Target, a DUF4183 domain-containing protein from Bacillales (possibly one domain of it): MPIIHRYFYIVTADLDLTNGVTLPATLFWNDNADNITEFTLFSPNGYVNLYINAVMQEGGIYTITPAALTIVPYNATLYRGTPIIIESLGFMTN

Starting binder, a 69-residue minibinder: GLLKRLKERLRNALRDLVSATEELHSLNMARAAGDDDSYSREMEASVEEFNSETAEEIASLREQIQKAQ

Modelled complex:
């Protein structure tokens, strides 16, 4: 059965993506409404989905580490109020 | 206590955001597949409004929780 951890951030000020952006994990809250310090990732035995404004993003436009989400350079702005959802999915056995 | 109730409201709002996001994703996939009519567009607009309102609520609750801590 998959394990799903979700992390949430609502953009607090417009983010210019022209030079990319790095969003520390500490900006995010988990499913239990707790602020976090690191993302729990299950690589290589799992995967990540990223939703920006409810649109699932291709894996080539971002990288993720336990400490941060990095979005590659793109000619766009993420406006204040934009929801960002990270889903970290894994298969864990004892 | 106030903090416990704020966190419960935040958990509920986060669940609503996931639901709206999943519905918008499904509607977007249907539109890409050629299922694009006036009913589907009205449904999508309604879910987009709910998603936006929920995001605003989450941002507000996060601020309130941070001030209460």
């Amino acid at each position: 059965m998959p394990i799903i951890h979700r992390y949430f951030y609502i953009v607090t000020a417009d983010l210019d993506l022209t030079n990319g952006v790095t969003l520390p994990a500490t900006l995010f809250w988990n499913d239990n409404a707790d602020n976090i310090t690191e993302f729990t990732l299950f690589s290589p035995n799992g995967y990540v989905n990223l939703y920006i404004n409810a649109v699932m993003q291709e894996g080539g436009i971002y990288t993720i580490t336990p400490a941060a989400l990095t979005i590659v350079p793109y000619n766009a702005t993420l406006y204040r109020g934009t929801p960002i959802i990270i889903e970290s999915l894994g298969f864990m056995t004892n | 206590g106030l903090l416990k109730r704020l966190k419960e409201r935040l958990r509920n709002a986060l669940r609503d955001l996931v639901s709206a996001t999943e519905e918008l994703h499904s509607l977007n996939m249907a539109r890409a597949a050629g299922d694009d009519d006036s009913y589907s567009r009205e449904m999508e607009a309604s879910v987009e409004e709910f998603n936006s309102e929920t995001a605003e609520e989450i941002a507000s609750l996060r601020e309130q929780i941070q001030k209460a801590q």

The site combines target strand residues, including R6, F8, I10, Y51, P83 and I85, with loops around W29 to D34 and N53 to M56. Binder helix 1 lays L10, L14, L17, V18, T21 and L24 across this surface, with salt bridges from K7 to target D34 and from E22 to target R6. Helix 2 sets A55 against target P83, I58 and A59 against target I10, and R62, I65 and Q66 against target W29.

Every structure and effect on binding described here is computed, not measured. Each design is built on and compared with the template, the best binder so far, which carries over unless stated otherwise. Changed positions always belong to the binder.

Changing V to A at position 18 and Q to L at position 69 is predicted to impair binding. Valine touches target R6 and F8, whereas the shorter alanine reaches only F8, and position 69 loses its faint contact with target W29. Thinner packing may be responsible.

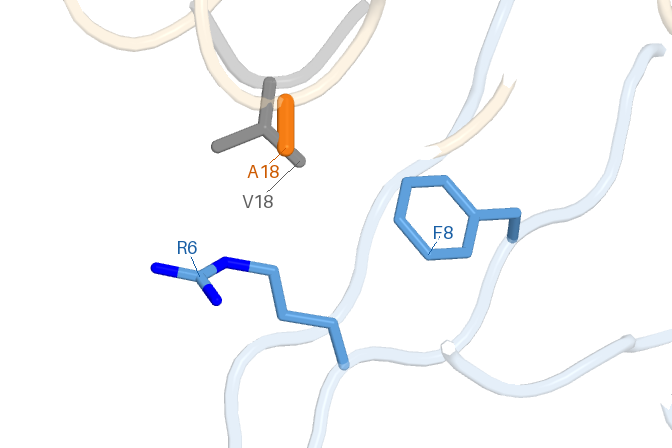
V to A at position 18 beside target R6 and F8, with the old side chain gray, the new one orange and target residues blue. Here and below, any dashes link polar atoms that lie close in one sampled model; the text counts only contacts that most of the models share.

With L to T at position 14 and I to L at position 65, the binder is expected to bind far more loosely. Threonine stays against target F8 and adds a hydrogen bond to target W29, but L65 loses steady contact with that tryptophan. The new bond apparently cannot offset the poorer nonpolar fit.

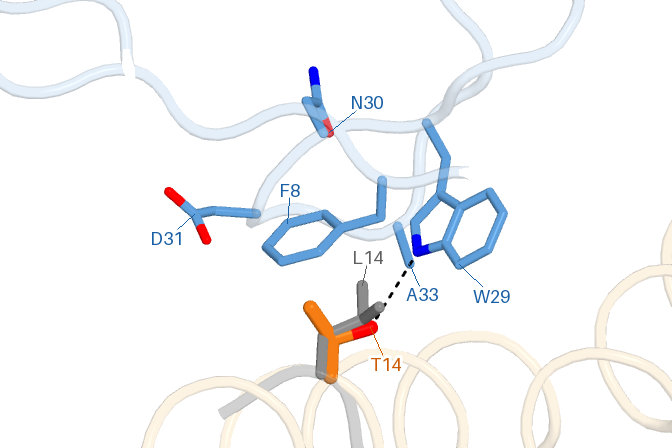
L to T at position 14, with target F8, W29 and A33.

N to R at position 51 and A to T at position 59 leave a weaker predicted binder. Arginine gains a hydrogen bond to target N53 and rests against target A54. Threonine, however, only grazes target I10, and binder A55 leaves target P83, suggesting that helix 2 sits less snugly.

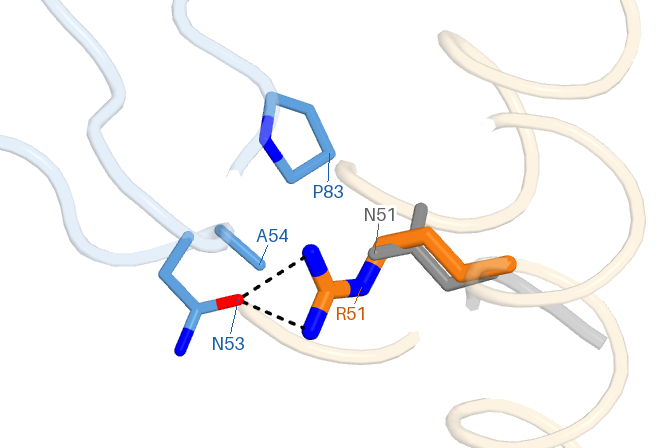
N to R at position 51, with target N53, A54 and P83.

In the model, E to N at position 22 with R to W at position 62 appears neutral. Asparagine gives up the salt bridge to target R6 but removes a negative charge near target E87. Tryptophan spreads over target Y9, I10 and W29. Gains and losses may cancel.

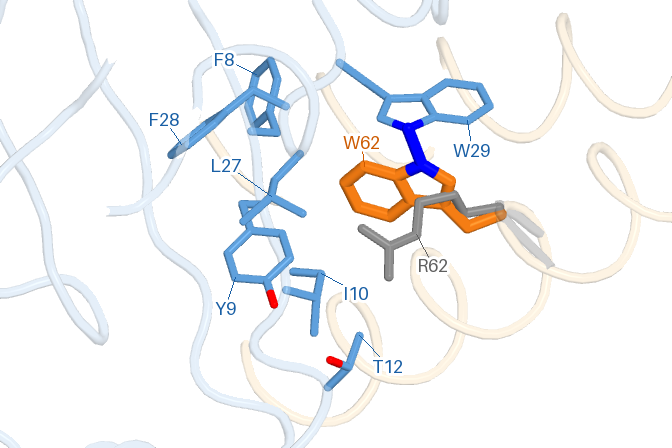
R to W at position 62, with target Y9, I10 and W29.

Combining K to Y at position 7 with L to F at position 17 greatly impairs predicted binding. No reliable placement on the target emerges. Tyrosine cannot replace the charge pairing with target D34, and phenylalanine may crowd the space leucine fills among target F8, P83 and I85.

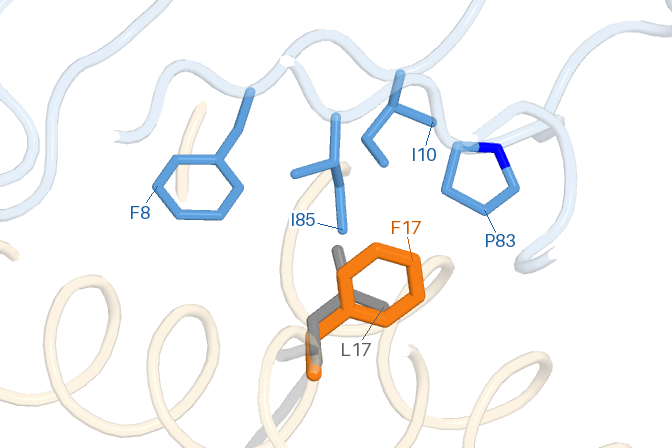
L to F at position 17, with target F8, P83 and I85.

Under H to V at position 25 and I to F at position 58, modelled binding is far worse. The binder's position is again uncertain. Histidine only brushes target M56, while isoleucine lies against target I10, making the bulky ring the likelier, though unproven, cause.

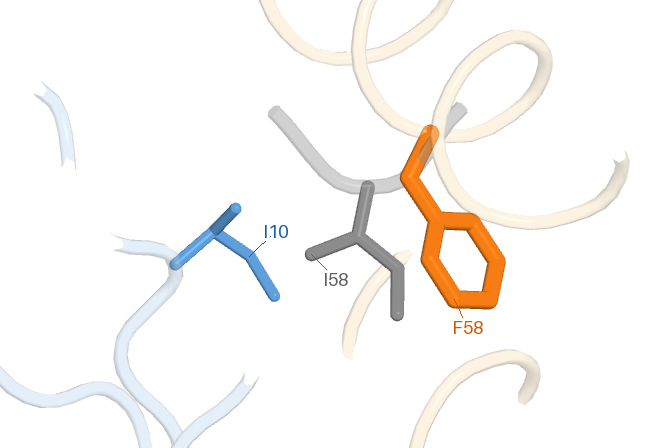
I to F at position 58, overlaid on the template's pose, with target I10.

Changing L to M at position 14 and H to Q at position 25 probably improves binding, by computation. Leucine contacts only target F8, whereas flexible methionine also reaches target W29 and A33. Glutamine settles against target Y51, and binder K7 adds contact with target A33. Either change could supply the gain, and both enter the template.

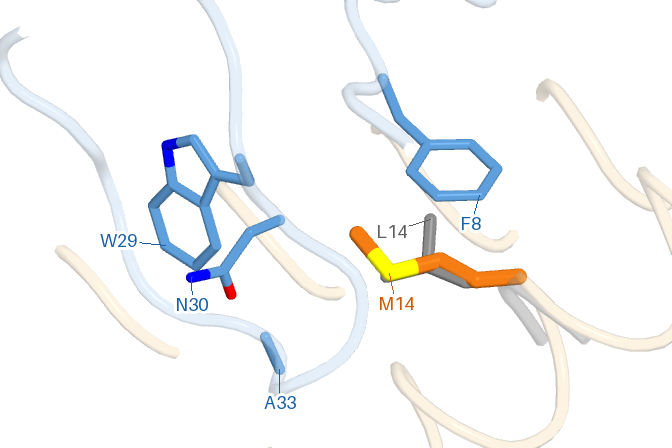
L to M at position 14, with target F8, W29 and A33.

With N to H at position 51, the binder is predicted to bind far more loosely. Asparagine makes only glancing contacts, while histidine hydrogen-bonds to the backbone of target G81. The binder shifts, drawing M14 from target W29 and A33 toward target I10, and R11 off target N32.

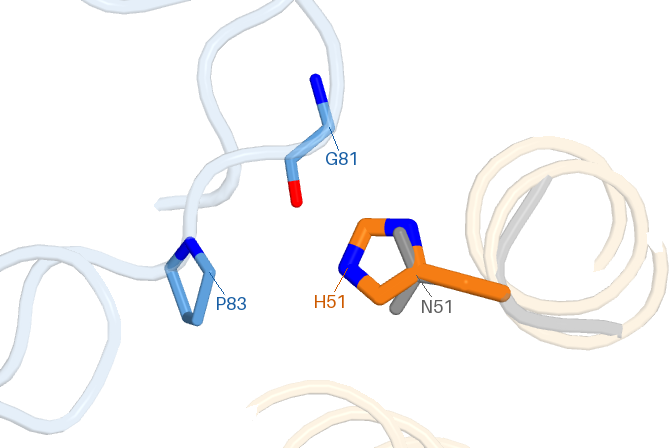
N to H at position 51, with target G81 and P83.

M to K at position 14 and R to K at position 31 leave a much weaker binder in the model. Position 31 makes no lasting contact in either form. K14 hydrogen-bonds to target N35 but abandons target F8, and the binder shifts, with R11 replacing K7 at target D34. A charge probably suits this aromatic patch poorly.

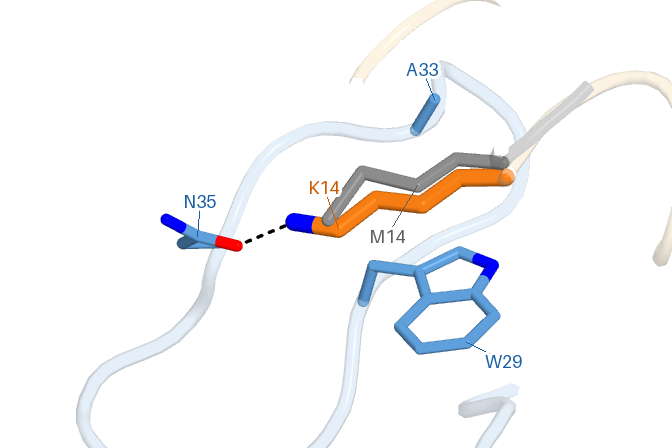
M to K at position 14, with target W29, A33 and N35.

Computationally, K to F at position 7 with R to S at position 62 appears to compromise binding severely. No dependable complex is obtained. Phenylalanine cannot form the salt bridge to target D34, and serine is probably too short to replace arginine against target W29 and the backbone of target F8 and L27.

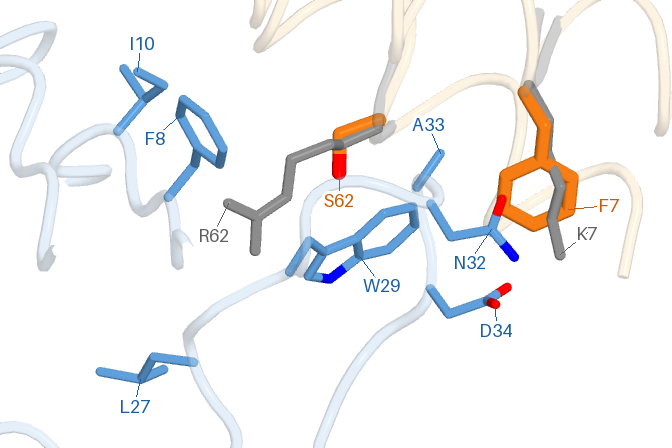
K to F at position 7 and R to S at position 62, overlaid on the template's pose, with target F8, L27, W29 and D34.

A to V at position 59 impairs predicted binding. Valine still meets target I10, but binder A55 moves from target P83 to I10. Since the design with threonine here also loses that P83 contact, a branched side chain may nudge the helix out of place.

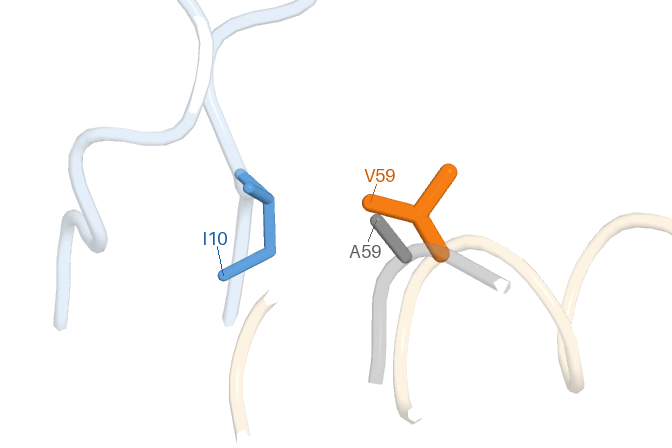
A to V at position 59, with target I10.

Under R to Q at position 62, computed binding is better. Glutamine keeps the contact with target W29 but drops arginine's hydrogen bonds to the backbone of target F8 and L27, while binder M14 gains target N30. The contacts do not fully explain the improvement, though a neutral side chain may be easier to bury. Q62 joins the template.

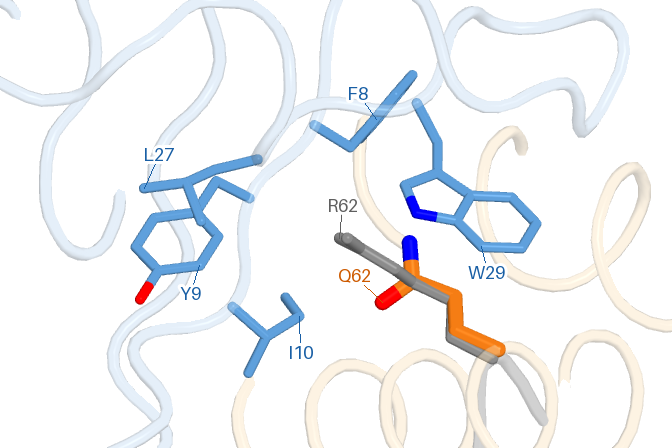
R to Q at position 62, with target F8, L27 and W29.

M to I at position 14 is a probable impairment, according to the model. Isoleucine retains target F8 but loses target W29, N30 and A33. Its shorter chain, branched close to the backbone, may fit this space less well.

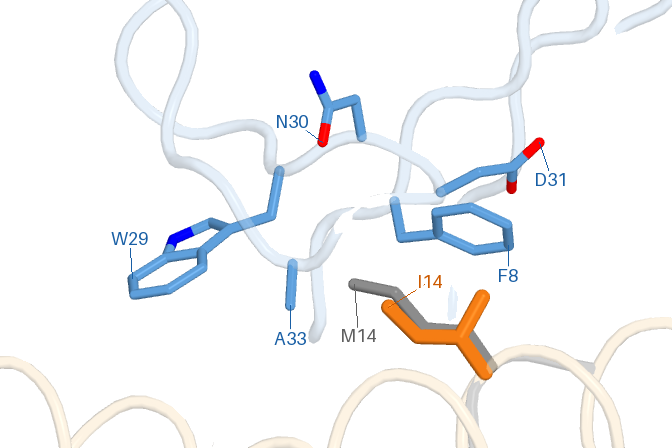
M to I at position 14, with target F8, W29, N30 and A33.

With I to V at position 65, the binder is expected to bind far more loosely. Valine, one carbon smaller, no longer holds target W29, and the binder docks differently. Leucine also misses this contact, suggesting that both length and shape matter.

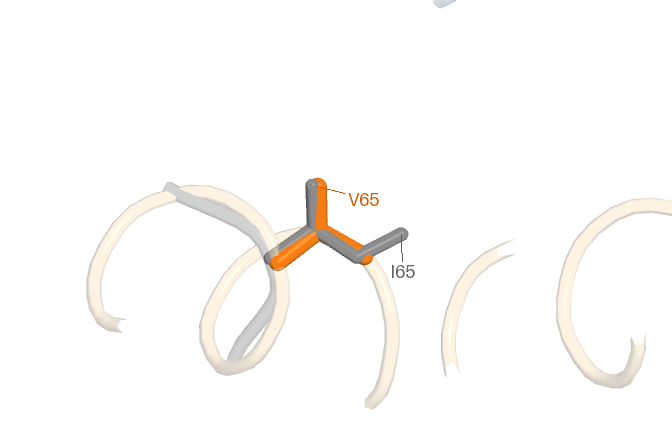
I to V at position 65, with no target residue near enough to be drawn.

M to L at position 14 and Q to R at position 66 leave about as good a predicted binder. Leucine touches only target F8, and arginine merely skims target W29. Unless R66 compensates, methionine's extra contacts are dispensable, so isoleucine's penalty may reflect its branching more than its reach.

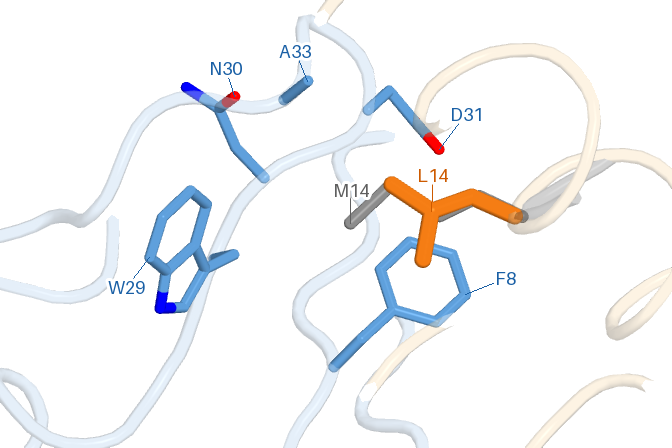
M to L at position 14, with target F8, W29, N30 and A33.

In the calculation, I to L at position 58 appears to compromise binding heavily. Leucine leaves target I10 and only grazes target P83. The two side chains are equal in size, so shape is the likely cause.

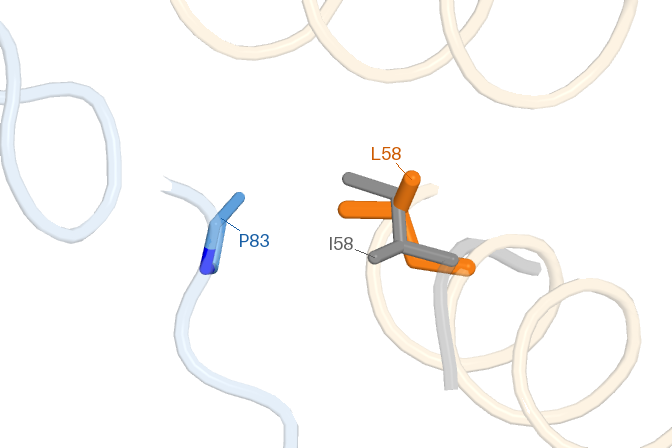
I to L at position 58, with target P83.

Combining E to R at position 22 with L to R at position 24 strongly impairs modelled binding. The like-charge pairing with target E87 disappears, but R22 finds no salt bridge and position 24 loses its nonpolar contact with target A54. The binder shifts, taking M14 off target W29 and N30.

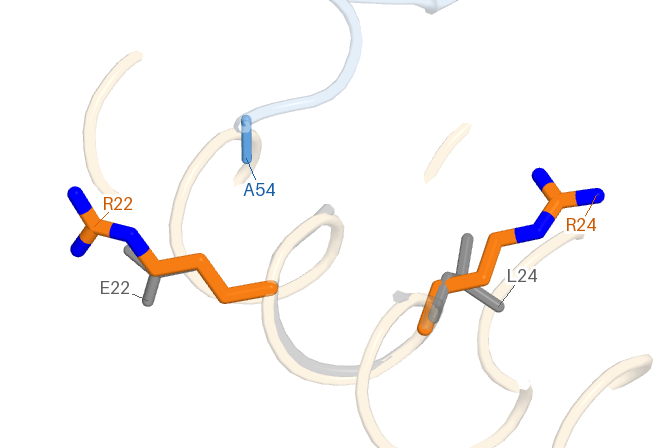
E to R at position 22 and L to R at position 24, with target A54.

Under A to G at position 59 and Q to D at position 66, predicted binding is far worse. The contacts with target I10 and W29, respectively, are lost, and the binder adopts another orientation. Both replacements are shorter and less favorable in a helix, so either could be responsible.

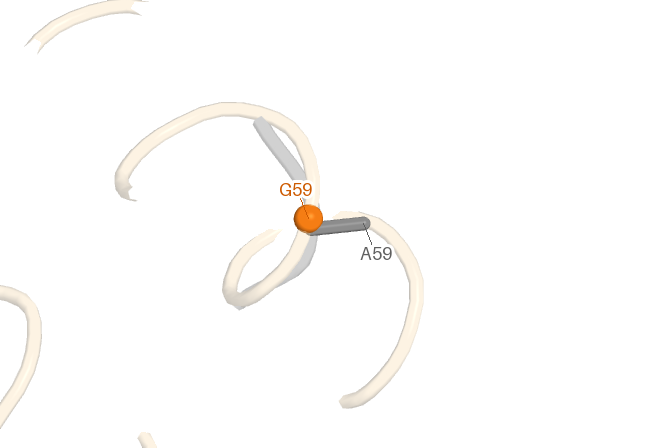
A to G at position 59, with no target residue near enough to be drawn.

N to H at position 51, now on the Q62 template, is predicted to make little difference. Histidine again bonds to the backbone of target G81, and the binder again shifts M14 from target W29 toward I10. These similar contacts do not explain why the penalty is absent this time.

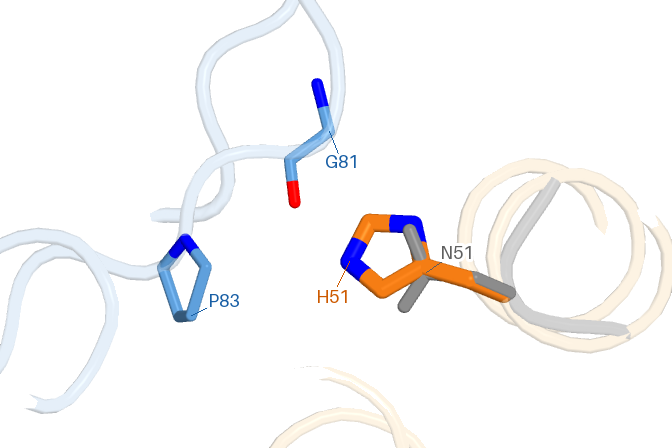
N to H at position 51 on the Q62 template, with target G81 and P83.

The best design carries M14, Q25 and Q62, has a confidently modelled interface, and is predicted to bind far better than the starting binder: GLLKRLKERLRNAMRDLVSATEELQSLNMARAAGDDDSYSREMEASVEEFNSETAEEIASLQEQIQKAQ

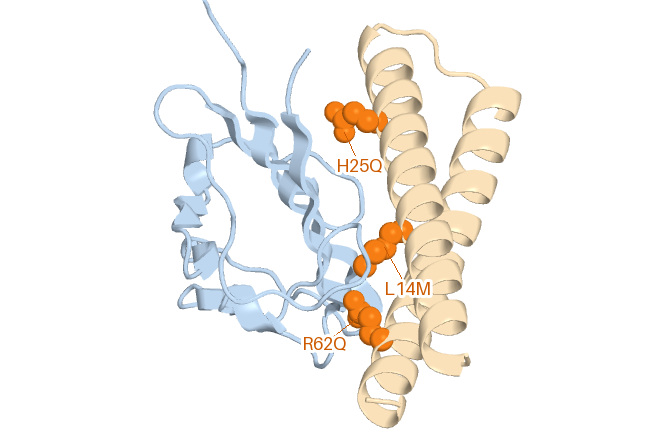
The final complex, with the target pale blue, the binder pale orange and the side chains that differ from the start as orange spheres.

The predictions favor closely fitted nonpolar packing around target F8, I10 and W29. On binder helix 1, that means methionine, or possibly leucine, at position 14, supported by L10, L17, V18, T21 and L24. Helix 2 is favored with isoleucine at 58 against target I10, isoleucine at 65 against target W29, a small alanine at 59, and glutamine over arginine at 62. Q25 near target Y51 and K7 opposite target D34 are worth keeping, although neither is tested alone.

The predictions disfavor isoleucine at 14, branching at 59, and even conservative replacements at 58 and 65. Paired changes also caution against threonine or lysine at 14, aromatic rings at 7 and 17, and arginine at 22 and 24. New hydrogen bonds at the rim bring no predicted gain, especially when they come at the expense of the central packing.